# Nanobody substitutions against an Actinomycetes DUF3168 domain-containing protein

Target sequence: MYPHLDQVGTVAVLDALSPGQNAPWLVEGVLYCWLESEDEYLYQGWEPDGVEHLTVTIGHRPDWAIEIEVSGRVDGTEQLRRLVLTLLEHGGVVTDDYSDHAWTAGEIRSHARHEGLTFFDFRGSYNRLI

Starting nanobody (VHH): QVQLVESGGGLVQPGGSLRLSCAASGFFKIFKGLNWVRQPPGKGLEWVSGIYGTGGFETYADSVEGRFTIIRDNDKKMVYLQMTSLKTEDTAVYYCARYGPPGLDEFAPHEGQGTQVTVSS

Computed backbone of the complex, before any changes:
Amino acid sequence: MYPHLDQVGTVAVLDALSPGQNAPWLVEGVLYCWLESEDEYLYQGWEPDGVEHLTVTIGHRPDWAIEIEVSGRVDGTEQLRRLVLTLLEHGGVVTDDYSDHAWTAGEIRSHARHEGLTFFDFRGSYNRLI
Amino acid sequence: QVQLVESGGGLVQPGGSLRLSCAASGFFKIFKGLNWVRQPPGKGLEWVSGIYGTGGFETYADSVEGRFTIIRDNDKKMVYLQMTSLKTEDTAVYYCARYGPPGLDEFAPHEGQGTQVTVSS
């Protein structure tokens, strides 16, 4: 995800949410969070057309990001929405694995739909495969 | 399009070993967080194991911890499940999935067709 809040400010928010941890963070026991920068793995393992697609999608090429993976043990959907809305408080966008859309905080808060999907709508995405 | 293809299942005796494979394609990254889930005969889906990040976060269900190992190979775009000390209760169809939370039982994993593991004497 790509907050408008700068990298230092974003790290400070994550540190406050996970006291006694530094990157990587485990937020609310279910969200695995880490920072990637262009000097440290940001595009490592990306397909070249994937980076180009991201650049078109968000309107610029990021030089850092916050990666968030939801634990498979529990449904972390609400915890994810809370964290993302907190990190996007000052603007920015988040992408998920289920659409090509760059989601804003306003869209996530309002449960906006793009091509029939909401943010992190893995059930809606999987139903399309049927 | 994202595609996940499972393989490596078979028939094995109790105490035996198998290695399952998950081939992943269509991600913007070569390597995504992936889970193994299973469906025992006549039961719902059960989360087994997950691997997240570049390999720093490996997690297991209590029922398989110490017997199963999840492994990532970034160069081959593969995730594996190394299973040892197999028990009859490990009999299931095994799927790899991008998301494996509670509630997966209400939502069949259709990203792959799964691979059958049968543990019987």

The target's site combined a strand surface (Tyr32, Trp34, Glu67, Glu69), loops carrying Tyr41, Glu47, Gly72, Asp75 and Asp97, and a helix bearing Phe122 and Tyr126. It was rich in acidic and aromatic side chains.

Numbering runs sequentially along each chain, not by an antibody scheme. All structures and binding effects were computed, and none was tested experimentally.

## Trial 1: F28K

F28K came out ahead of the starting design in the prediction and became the baseline. The binder's Phe28 had rested against target Trp46, Gly50 and His53. Lysine gave up Trp46, kept the other two and a backbone hydrogen bond with Glu47, and added a salt bridge to Asp100. A positive charge probably suited these acidic surroundings better than a ring.

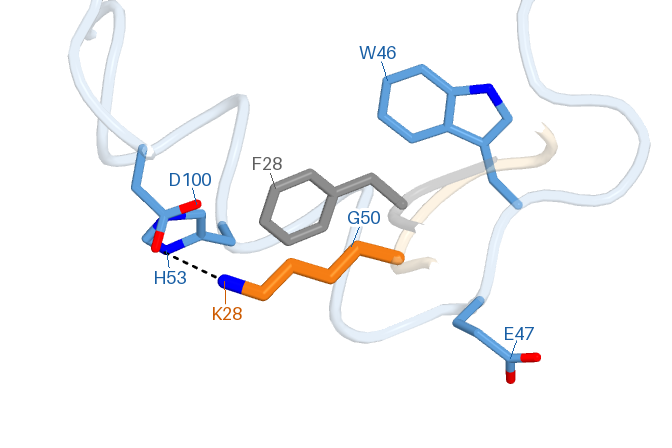
F28K, with the old side chain in gray, the new one in orange, and target Trp46, Glu47, His53 and Asp100 in blue. Dashes in these pictures mark polar contacts in a single prediction; only those that persist from model to model count as bonds in the text.

## Trial 2: P101D

Predicted affinity was lower with P101D, which was dropped. The binder's Pro101 had lain against target Asp75 and Phe122. Aspartate gained a salt bridge to Arg123 but placed its negative charge beside Asp75, and that repulsion may have outweighed the gain.

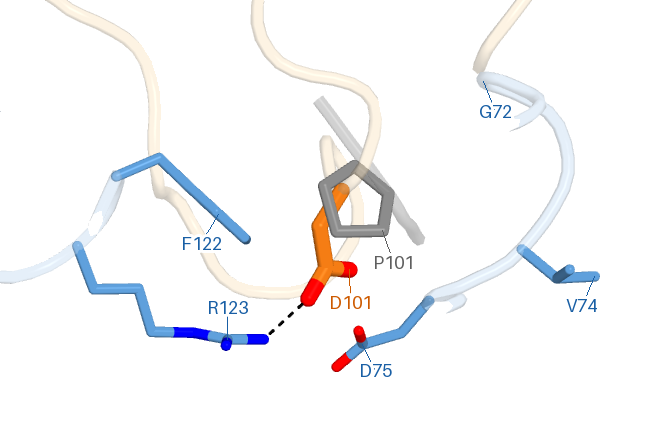
P101D beside target Asp75, Phe122 and Arg123.

## Trial 3: Y52V

Y52V scored far below the baseline. The binder's Tyr52 had contacted target Tyr32, Glu69 and Ser71 and hydrogen-bonded to the Gly72 backbone. The valine variant could not be placed reliably on the target, plausibly because its short side chain lacked both the ring and the hydroxyl. Tyrosine stayed.

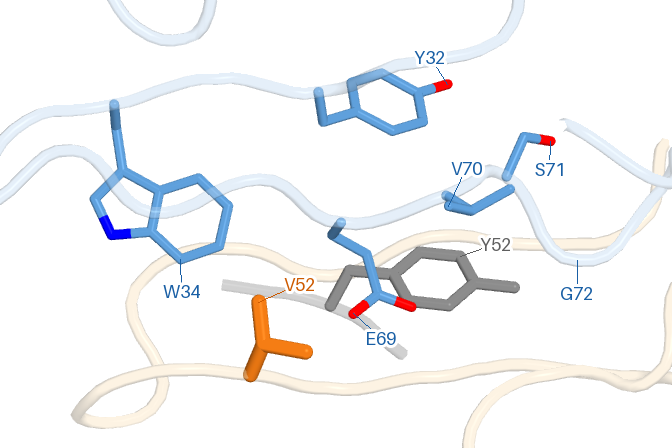
Y52V with target Tyr32, Glu69, Ser71 and Gly72.

## Trial 4: T59Q

T59Q left predicted binding essentially unchanged and was not adopted. The binder's Thr59 had only grazed target Tyr32 and Arg73, whereas the longer glutamine hydrogen-bonded to Tyr32 and Ser71. These bonds may have merely repaid the cost of taking polar groups out of water.

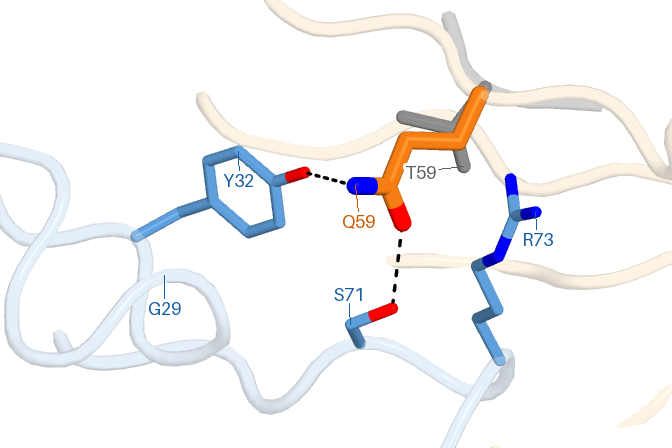
T59Q near target Tyr32, Ser71 and Arg73.

## Trial 5: K32H and G53V

Together, K32H and G53V were predicted to be very harmful, and neither was kept. In the baseline, binder Lys32 lay at the edge of target Glu67 and Glu69, and the Gly53 backbone hydrogen-bonded to Glu69. No dependable complex emerged for the variant. Lost charge or crowding by valine could have been responsible, but the pair did not separate them.

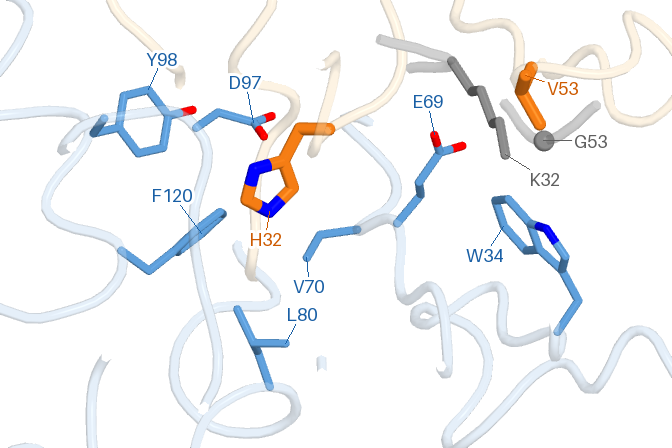
K32H and G53V laid onto the earlier design's pose, with target Trp34, Glu69 and Asp97.

## Trial 6: G55N

G55N improved predicted binding and joined F28K in the baseline. The binder's Gly55 had made no consistent contact, while asparagine leaned on target Tyr41 and hydrogen-bonded to it. Nearby, binder Tyr52 gained contact with target Trp34, and binder Thr54 with Glu36 and Tyr41, although Gly53 lost its bond to Glu69. The benefit may have come from the whole loop settling differently.

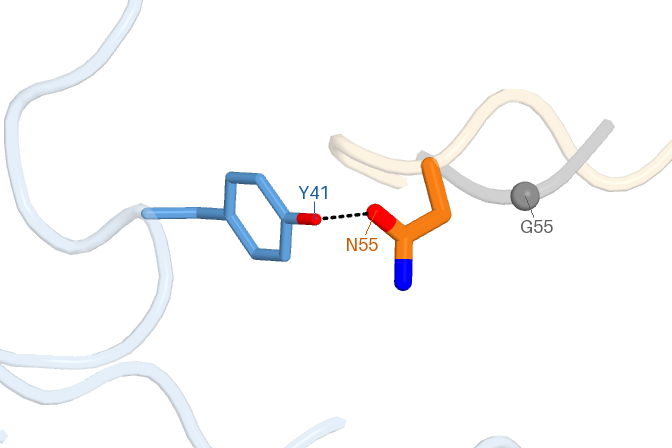
G55N next to target Tyr41.

## Trial 7: K29F

K29F fell behind in the prediction and was discarded. Both side chains touched target Trp46, but phenylalanine could not replace the lysine's salt bridge to Glu67. Neighboring binder residues also loosened: Lys28 lost its backbone bond to target Glu47, and Ile30 its contact with Gly45. The penalty may reflect these losses together.

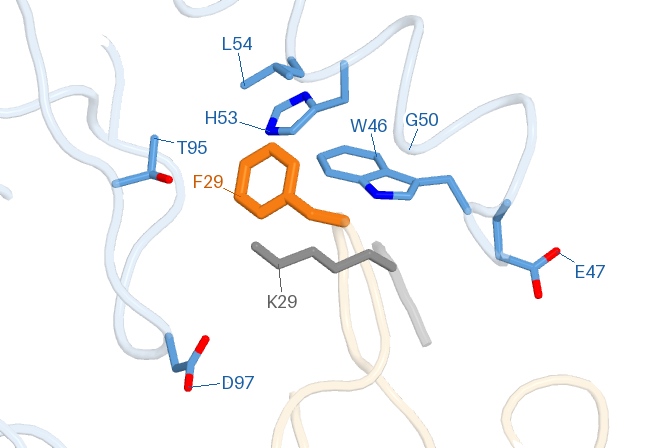
K29F among target Trp46, Glu47, His53 and Asp97.

## Trial 8: G100S

G100S scored about level with the baseline, so glycine stayed. Either residue only brushed target Gly72. Binder Tyr99 gained contacts with target Gly72 and Tyr126 while binder Lys29 lost its bridge to Glu67, changes that may have offset each other.

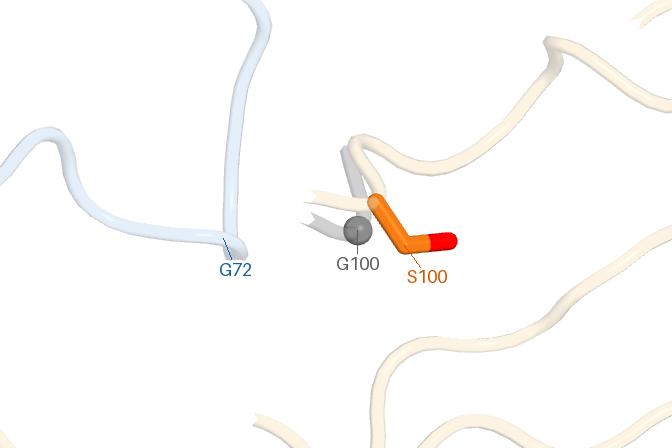
G100S beside target Gly72.

## Trial 9: T54V and F57Y

The pair T54V and F57Y was predicted to be harmless but offered no gain and was not carried forward. Valine kept the threonine's contact with target Tyr41 and lost its hydrogen bond to Glu36. Tyrosine covered target Pro24, Tyr32 and Trp34 as phenylalanine had. The bonds from binder Lys28 to target Glu47 and from Lys29 to Glu67 also disappeared, so their loss alone seems not to explain K29F.

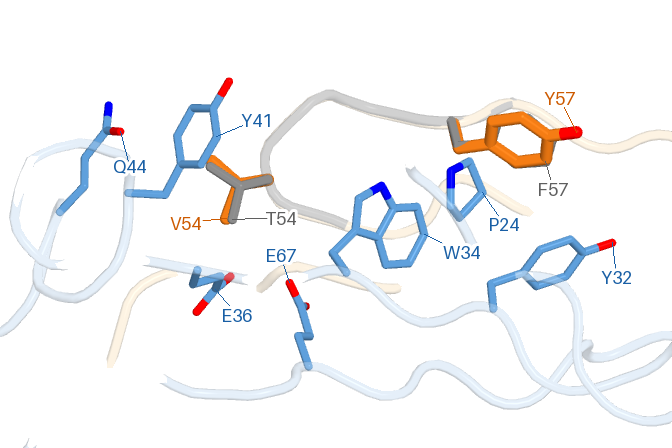
T54V and F57Y with target Pro24, Tyr32, Trp34, Glu36 and Tyr41.

## Trial 10: N35S

Predicted affinity was far lower with N35S, which was rejected. The binder's Asn35 had scarcely reached target Gly72, yet the serine variant had no reliable bound arrangement. The contacts did not explain this. Asparagine may have supported the nanobody's own binding loops.

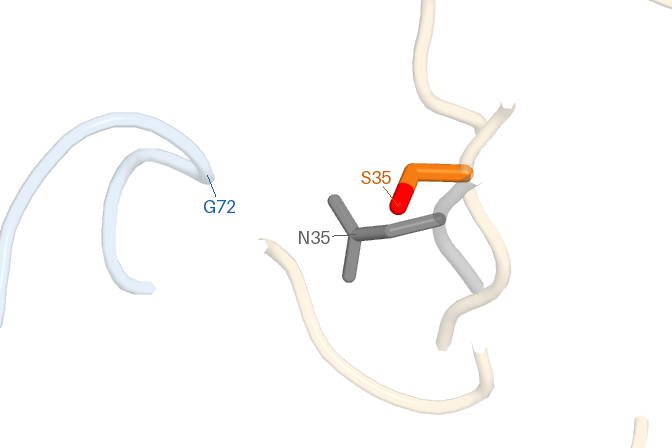
N35S near target Gly72.

## Trial 11: F57W

F57W made no clear difference to predicted binding, and phenylalanine remained. Tryptophan met the same target residues, Pro24, Tyr32 and Trp34, amid mixed gains and losses elsewhere. A single ring was apparently enough for this patch.

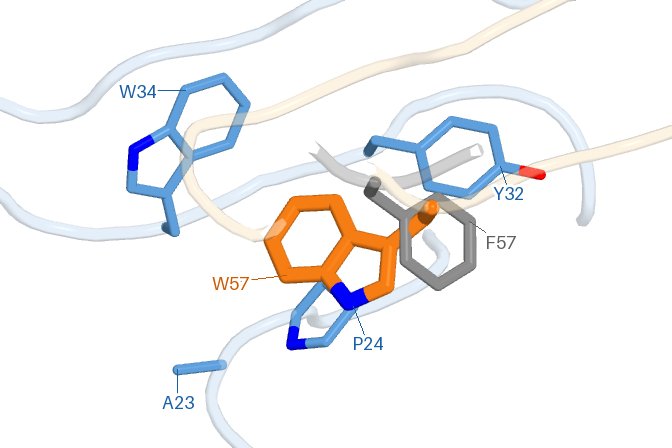
F57W against target Pro24, Tyr32 and Trp34.

## Trial 12: T54H and G100A

T54H with G100A scored above the baseline, and both were carried forward. Histidine traded the threonine's hydrogen bond to target Glu36 for contact with Trp34, while keeping Tyr41. Alanine, like glycine, hardly touched target Gly72, but binder Tyr99 now met that residue and binder Pro102 met target Val74. Either ring packing or a steadier loop could have helped, since neither substitution was tried alone.

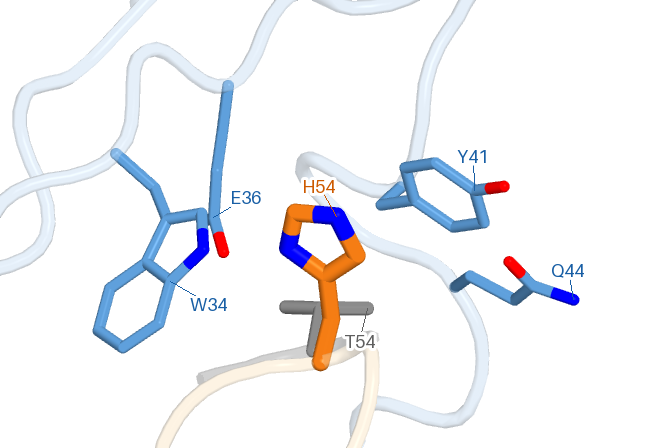
T54H with target Trp34, Glu36, Tyr41 and Gln44.

## Trial 13: F57A

F57A reduced predicted binding and was set aside. Alanine retained target Tyr32 but no longer reached Pro24 or Trp34, and binder Asn55 lost a hydrogen bond it had been making to Trp34. Given that tyrosine and tryptophan were tolerated, the missing aromatic surface was the likely cause.

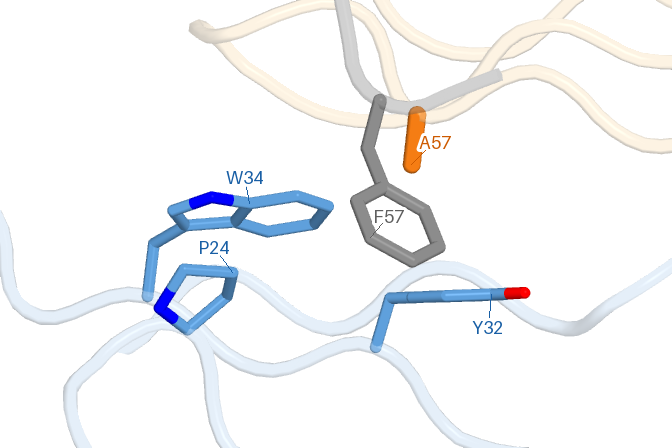
F57A facing target Pro24, Tyr32 and Trp34.

## Trial 14: H54I

H54I came out about even in the prediction, leaving histidine in place. Isoleucine kept target Tyr41 and exchanged Trp34 for Gln44, suggesting that a ring was not required here. The bond from binder Asn55 to target Trp34 vanished again, this time without evident cost.

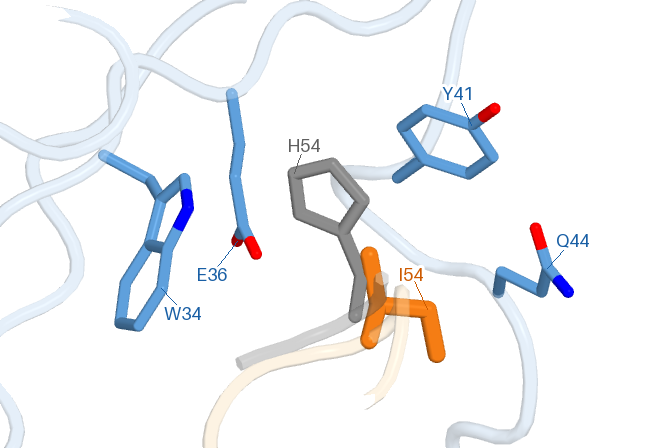
H54I among target Trp34, Tyr41 and Gln44.

## Trial 15: P102V

With P102V, predicted affinity held steady, and the baseline was retained. The binder's Pro102 had sat against target Arg73 and Val74, whereas valine only skimmed Gly72 and Arg73. The proline's packing therefore seemed to contribute little.

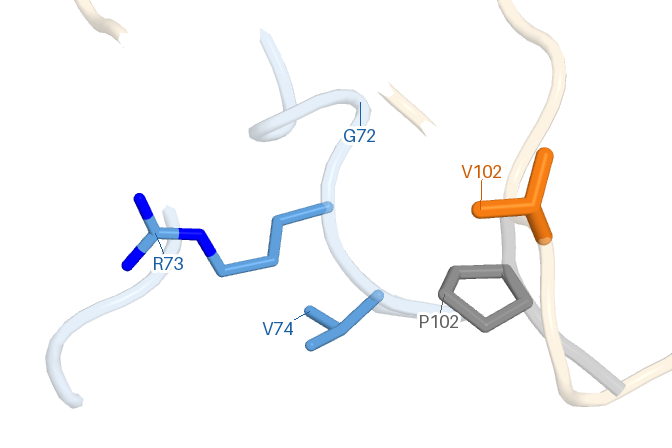
P102V beside target Gly72, Arg73 and Val74.

## Trial 16: G33K

G33K came out far behind in the prediction and was not kept. The binder's Gly33 had hydrogen-bonded to target Glu69 through its backbone, and lysine formed a salt bridge there instead. However, binder His54 and Asn55 lost target Trp34, and binder Tyr99 lost Gly72. The long side chain probably disturbed a close fit despite its complementary charge.

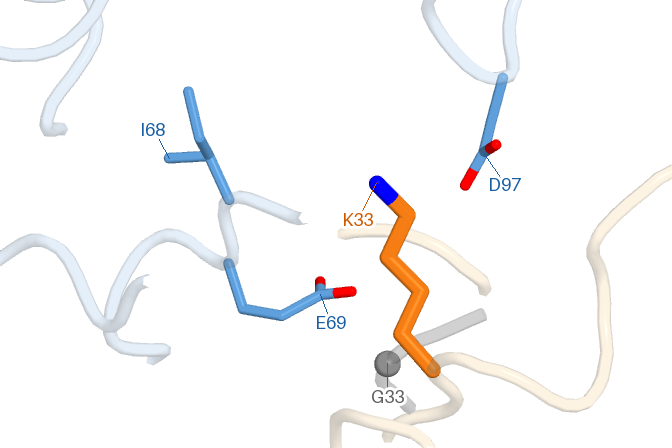
G33K with target Ile68, Glu69 and Asp97.

## The final design: F28K, T54H, G55N and G100A

The best design was the baseline set in trial 12. It scored far above the starting nanobody, and its interface was predicted with confidence.

Final sequence: QVQLVESGGGLVQPGGSLRLSCAASGFKKIFKGLNWVRQPPGKGLEWVSGIYGHNGFETYADSVEGRFTIIRDNDKKMVYLQMTSLKTEDTAVYYCARYAPPGLDEFAPHEGQGTQVTVSS

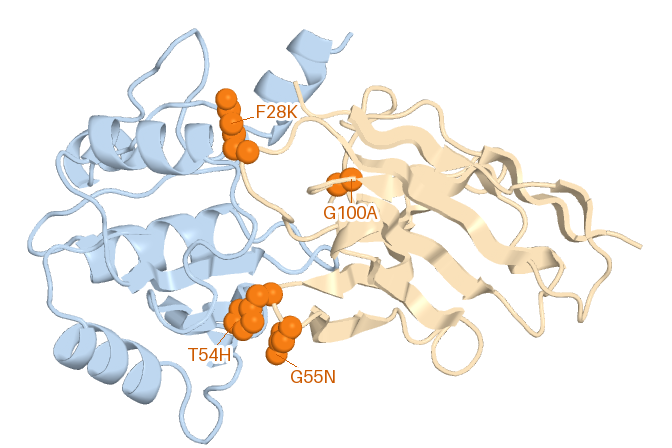
The final complex, with the target in pale blue, the binder in pale orange, and the F28K, T54H, G55N and G100A side chains as orange spheres.

## What this target wants from a binder

The predictions favored aromatic side chains against target Tyr32 and Trp34: tyrosine at binder position 52 and a ring at 57. Beside them, they favored Asn55 and a packing residue at 54, histidine or isoleucine, in designs that also carried Ala100. Facing the acidic surface, lysine was preferred to phenylalanine at binder positions 28 and 29.

Binder Arg98 contacted target Asp97 and Tyr98, and binder Tyr99 lay against Val70, Phe120 and Phe122, though neither binder residue was varied. Positions 59 and 102 each tolerated the substitution tried.

The predictions argued against an acidic residue at binder position 101, bulk at Gly33, smaller side chains at Asn35, Tyr52 or Phe57, and the combination of K32H and G53V. An added hydrogen bond or salt bridge was not enough by itself to raise predicted affinity.